# Interface mutations in a minibinder against aspartate racemase

The target is aspartate racemase from Thermococcus sp., an enzyme that interconverts L- and D-aspartate.

Target sequence: MPERVIGILGGMGPLATADLFRRIVEKTPAKRDQDHPRIIIYNNPKIPDRTAFILGNGPDPRPELITSARKLEECGADFIIMPCNTAHFFAGTIQSSVIYPLVSMIEETAKRIEEMGLRKVGLLATDGTIKGMVYHRALLKRGIHIAVPNKKDQGLVMKAIYEGVKAGNLELGRELLLKVAKKLERRSEGIIAGCTEVSVVLKPGDLTVPLIDPMDVIAERAVKLALGVEDF

Starting minibinder, 79 residues: NMTARELARALREVREILDAGPSDDMGEYLKSLYFAVYSDAFAFIPNPDTDGVSDEEDDEIFDSVDEVAMRLLAAIMAR

The site on the target combines a helical surface (M133, H136, R137, L140), a strand and loop running from H145 to N150, and the basic residues K120, K151, K152, K183 and R187. The binder faces it with helices 2 and 3. All structures and binding outcomes here come from computation, not from measurement.

Mutations are always in the binder. Each variant is made from the current lead, the best design up to that point, and is compared with it.

## 1. K31N, F35Q, F62N and D63E

In the starting design, F35 rests against target M133, H136, R137 and L140, and F62 lies along target V148 to K151. K31 and D63 only graze target L140 and R187, respectively. The variant's predicted affinity is far lower than that of the starting design, which remains the lead. No reliable pose emerges. Replacing both phenyl rings with polar amides probably removes important hydrophobic packing, though no mutation is tested alone.

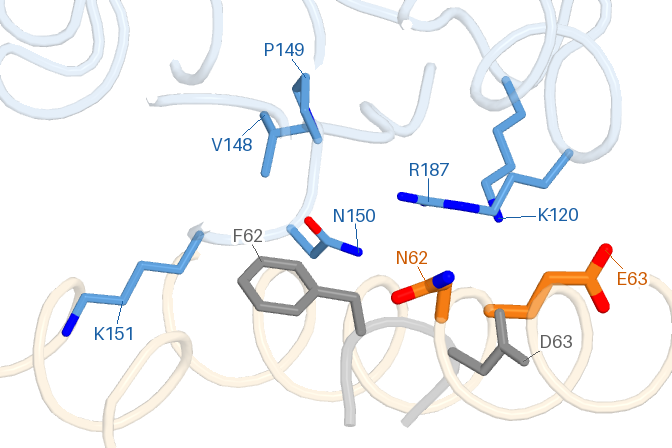
F62N and D63E, with old side chains in gray, new ones in orange, and target residues, including V148 to K151 and R187, in blue. Only one of the repeated predictions is pictured each time, with dashes for its possible hydrogen bonds; the text counts only contacts that most of the models share.

## 2. A20E

A20, in helix 1, makes no lasting contact with the target. In the A20E variant, the binder's modelled hold is stronger, and it becomes the current lead. E20 also stays off the target. Elsewhere, binder L73 gains packing against target G143 and I144, while binder D66 loses its salt bridge to target K120. The contacts give no direct explanation for the gain.

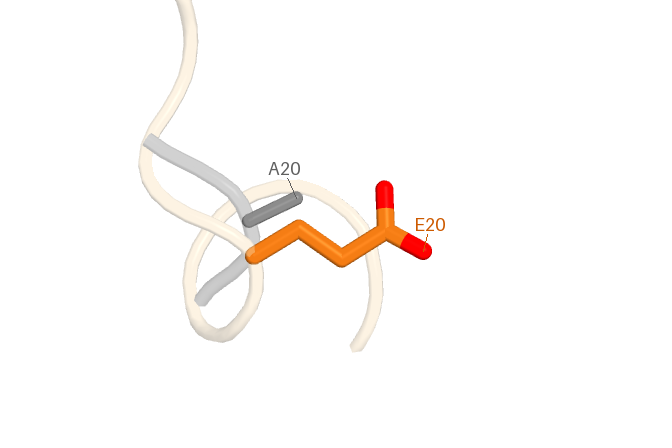
A20E, with no target residue near enough to be drawn.

## 3. M70T

M70, in helix 3, lies against target K120 and H145. Of the two designs, the current lead is predicted to be much the better binder. The variant cannot be placed with confidence. Short, beta-branched threonine probably lacks the reach of methionine, and it is also less favorable in a helix.

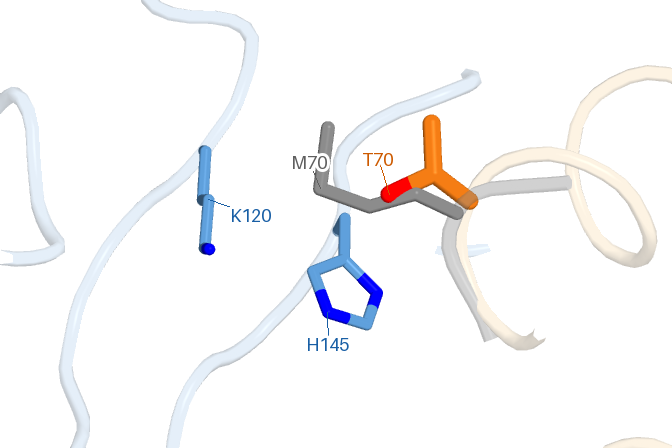
M70T with target K120 and H145.

## 4. D58Y, D59Y and M70Y

In helix 3, D58 hydrogen-bonds to the backbone of target K151 and K152, D59 pairs with target N150 and K183, and M70 contacts target K120 and H145. These mutations leave computed affinity far lower, and the lead stands. The pose is uncertain. Lost charge complementarity and the bulk of the tyrosines are both plausible causes.

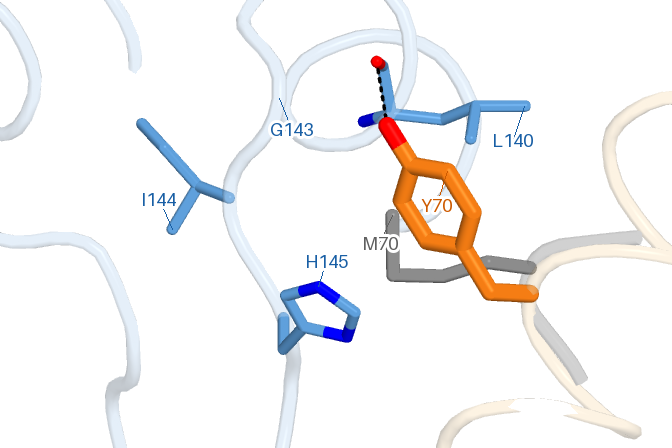
M70Y, with the old binder superposed on the new pose, near target L140, G143, I144 and H145.

## 5. Y38Q

Y38, in helix 2, sits against target H136 and hydrogen-bonds to target H145 and the I146 backbone. Predicted affinity is lower than that of the current lead, so the mutation is dropped. Q38 keeps the backbone bond and the H136 packing, and it hydrogen-bonds to H136 instead of H145. Other contacts shift, with binder D58 losing part of its grip on target N150 and K151. The smaller side chain may fill this position less well.

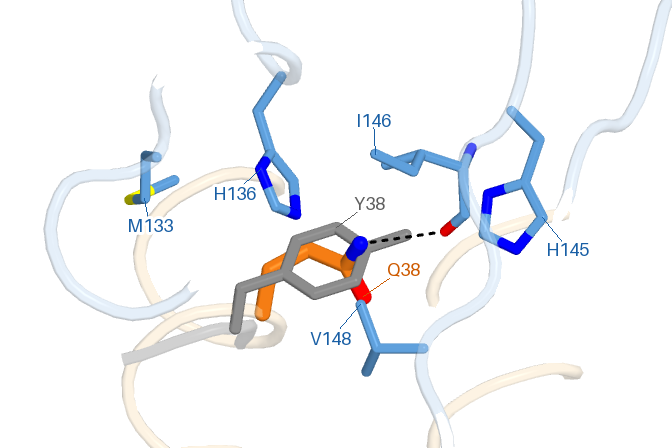
Y38Q among target M133, H136, H145, I146 and V148.

## 6. G27L and Y38R

G27, in helix 2, has no persistent target contact, whereas Y38 engages target H136, H145 and I146. In this variant the predicted hold is far weaker, and the lead is kept. No dependable pose is available to show which mutation is responsible, so the result is not a verdict on either one alone.

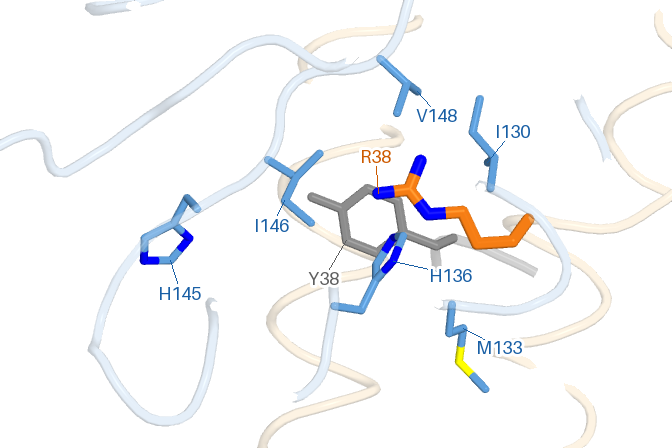
Y38R with target I130, M133, H136, H145, I146 and V148.

## 7. Y34V, F35M, D58T and D59L

Y34 and F35 cover the target helix around L140, while D58 and D59 make polar contacts with target N150 to K152 and K183. Between this variant and the current lead, the prediction favors the lead by a wide margin. The variant has no well-defined pose. It gives up aromatic surface and acidic groups together, and either loss could account for the decline.

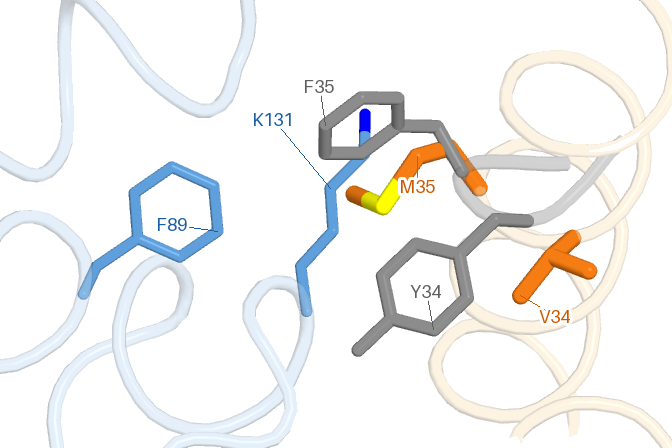
F35M and Y34V, with the old binder overlaid on the new pose, near target F89 and K131.

## 8. Y38W and L73S

Y38 contacts target H136, H145 and I146, and L73, in helix 3, lies over target L140 and G143 to H145. The pair leaves predicted affinity slightly higher, and both mutations are carried forward. W38 trades the tyrosine's hydrogen bonds for packing against target M133, H136, I146 and V148. S73 hardly reaches the target, but binder I76 now meets target L140. The broad indole ring may make up for the lost leucine contacts, although the effects are not separated.

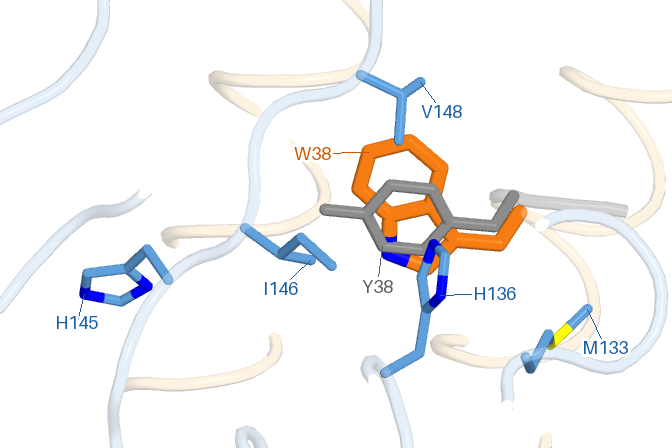
Y38W among target M133, H136, H145, I146 and V148.

## 9. I45M

I45, near the end of helix 2, has no stable target contact. The variant's computed affinity is about the same as that of the current lead, which is retained. M45 reaches target V148 and Q154, and its backbone hydrogen-bonds to target K151, while binder M70 loses contact with target K120. The gains and the loss may roughly cancel.

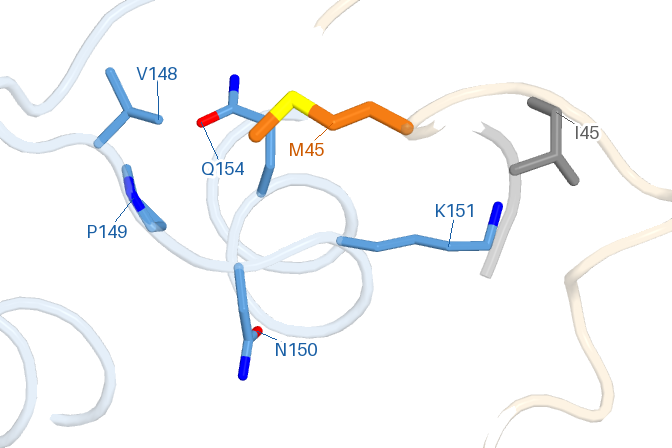
I45M, with the old binder superposed on the new pose, beside target V148 to K151 and Q154.

## 10. W38R, I45M, T50E and A69T

W38 lies against target M133, H136, I146 and V148, while I45, loop residue T50 and helix 3 residue A69 lack consistent contacts. The binder's modelled hold is stronger in this variant, which becomes the current lead.

R38 packs against target M133 and H136 and restores the hydrogen bond to the I146 backbone. M45 engages target K151 and Q154, whereas E50 and T69 only brush target K151 and H145, respectively. Arginine may suit this spot by pairing a long packing surface with a hydrogen-bond donor. Its presence in variant 6, however, shows that it does not guarantee a gain, and the credit belongs to the combination.

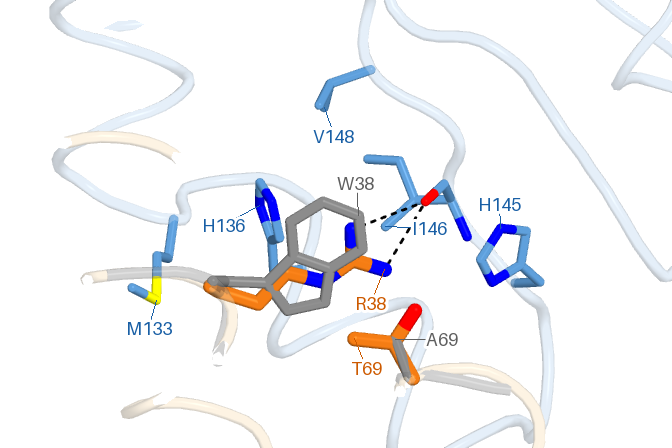
W38R and A69T with target M133, H136, H145, I146 and V148.

## 11. R38T, D51E and S73T

R38 bonds to the backbone of target I146, loop residue D51 forms a salt bridge with target K151, and S73 skims target L140 and G143. The current lead is the better predicted binder of the two and stays in place. T38 still touches target M133 and H136 but loses the backbone bond, and E51 loses the salt bridge despite keeping the charge. Closer packing by T73 apparently fails to compensate for these polar losses.

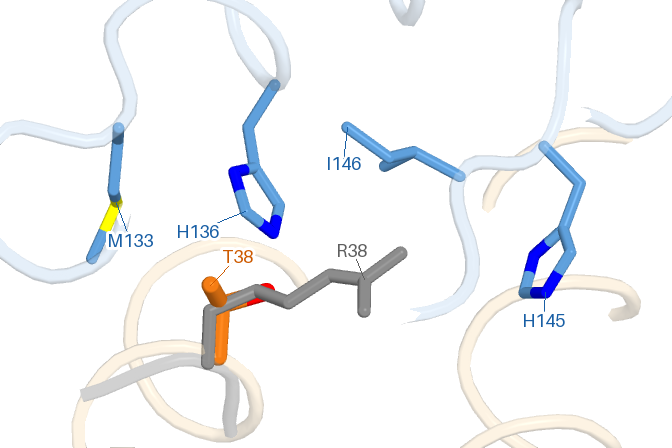
R38T with target M133, H136, H145 and I146.

## 12. S39E, D40N, P48E and S73L

S39, in helix 2, lightly touches target M133, and S73 is marginally in contact with target L140 and G143. D40 and loop residue P48 have no steady partners on the target. Together the mutations leave expected affinity far lower, and none is kept. The pose is unreliable, and the sparse original contacts do not explain the drop. Removing the proline might disturb the binder's loop.

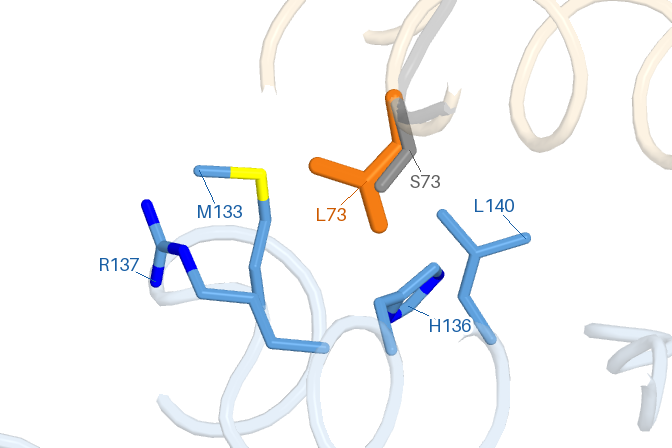
S73L, with the old binder overlaid on the new pose, near target M133, H136, R137 and L140.

## 13. M70E and S73L

M70 rests on target K120 and H145, and S73 just reaches target L140 and G143. Predicted affinity is essentially the same as that of the current lead, which is retained. L73 regains packing against target L140 and G143 to H145. E70 contacts only target H145, from which binder D66 disengages. Better packing at position 73 may balance the losses around position 70.

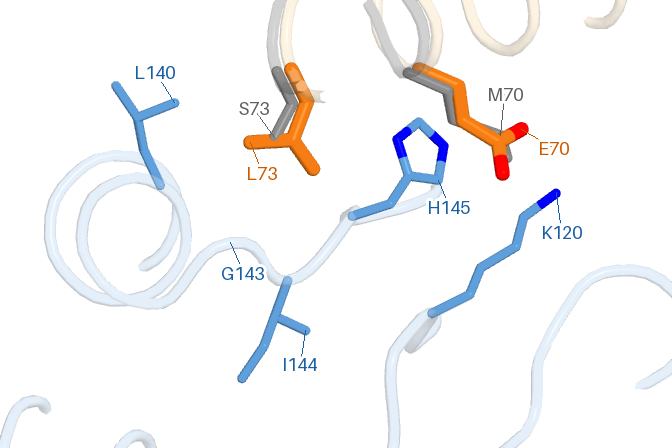
S73L and M70E with target K120, L140 and G143 to H145.

## 14. F35W, M45L, D58E and M77A

F35 covers target M133, R137 and L140, and M45 meets target K151 and Q154. In helix 3, D58 bonds to the target backbone at K151 and K152, and M77 touches target G143. The modelled hold is far weaker in this variant, so the lead is unchanged. No trustworthy pose results. Although most of these mutations conserve chemical class, size and shape may matter at one or more of the positions.

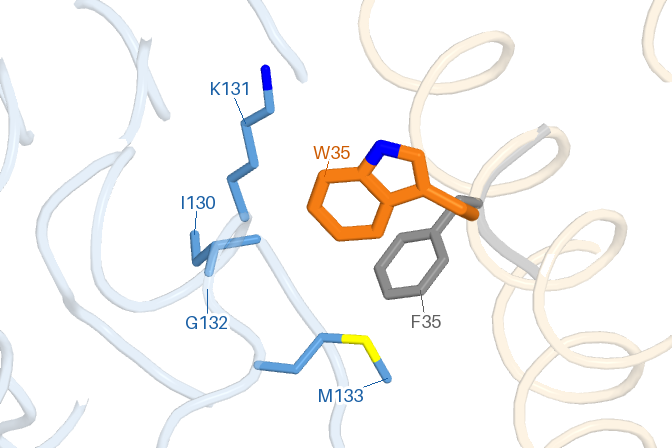
F35W, with the old binder superposed on the new pose, near target I130 to M133.

## 15. M70E

Here M70, which packs against target K120 and H145, is changed alone. The current lead is predicted to be slightly the better binder and is kept. E70 forms a salt bridge with target K120 and still lies against H145, but binder D66 loses its hydrogen bond and packing with that histidine. This loss may just outweigh the new ion pair. Comparison with variant 13 suggests that S73L offsets the small cost.

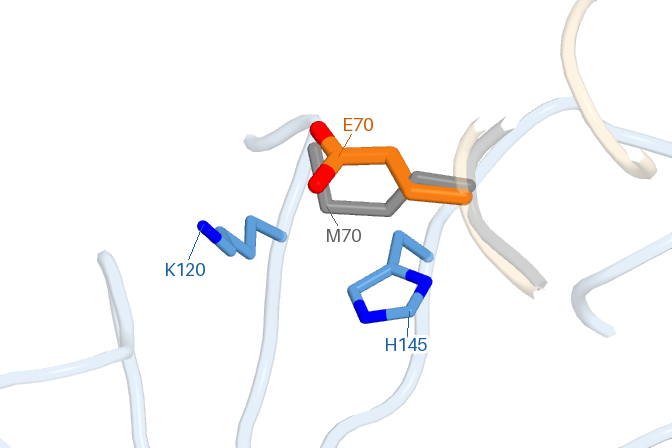
M70E with target K120 and H145.

## 16. S39E, P46M and M70E

S39 and P46, in helix 2, make only glancing contact with target M133 and K151, respectively, while M70 lies against target K120 and H145. These mutations leave predicted affinity higher, and the variant becomes the current lead. E39 packs against target M133, M46 reaches target D127, and E70 pairs with target K120 while contacting H145. Because M70E alone is slightly unfavorable, the gain probably depends on S39E, P46M or both, perhaps through their added packing.

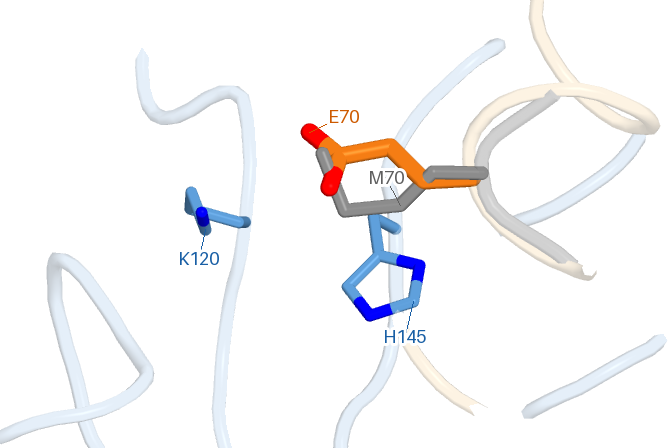
M70E beside target K120 and H145.

## The resulting design and what the target favors

Variant 16 is the best design overall. It is predicted to bind far better than the starting design, and its interface is modelled with confidence. It carries A20E, Y38R, S39E, I45M, P46M, T50E, A69T, M70E and L73S.

Final sequence: NMTARELARALREVREILDEGPSDDMGEYLKSLYFAVREDAFAFMMNPDEDGVSDEEDDEIFDSVDEVTERLSAAIMAR

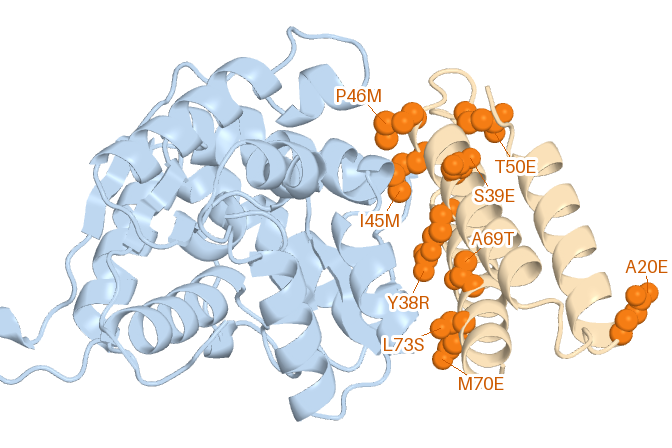
The whole final complex, with the target in pale blue, the binder in pale orange, and side chains that differ from the start as orange spheres.

The predictions favor an aromatic core bordered by acidic residues. Binder Y34 and F35 cover the target helix around L140, binder F42 sits against target L55, D127, I130 and K131, and binder F62 lies along target V148, N150 and K151. Binder D51, D55, D59, D66 and E70 pair with target K151, K152, K183, R187 and K120, respectively, while binder D58 bonds to the target backbone.

At binder position 38, the predictions favor a large side chain that reaches both target H136 and I146. Position 70 appears to need a long, flexible residue such as methionine or glutamate, whereas position 73 can accept serine or leucine. E39 and M46 are favored together alongside E70, and E20 helps without a direct contact.

The changes to avoid, on these predictions, are glutamine at 38, threonine at 70 and probably threonine at 38. Every variant replacing F35, D58, D59 or F62 also fares far worse, so these residues are best retained, although none is tested in isolation.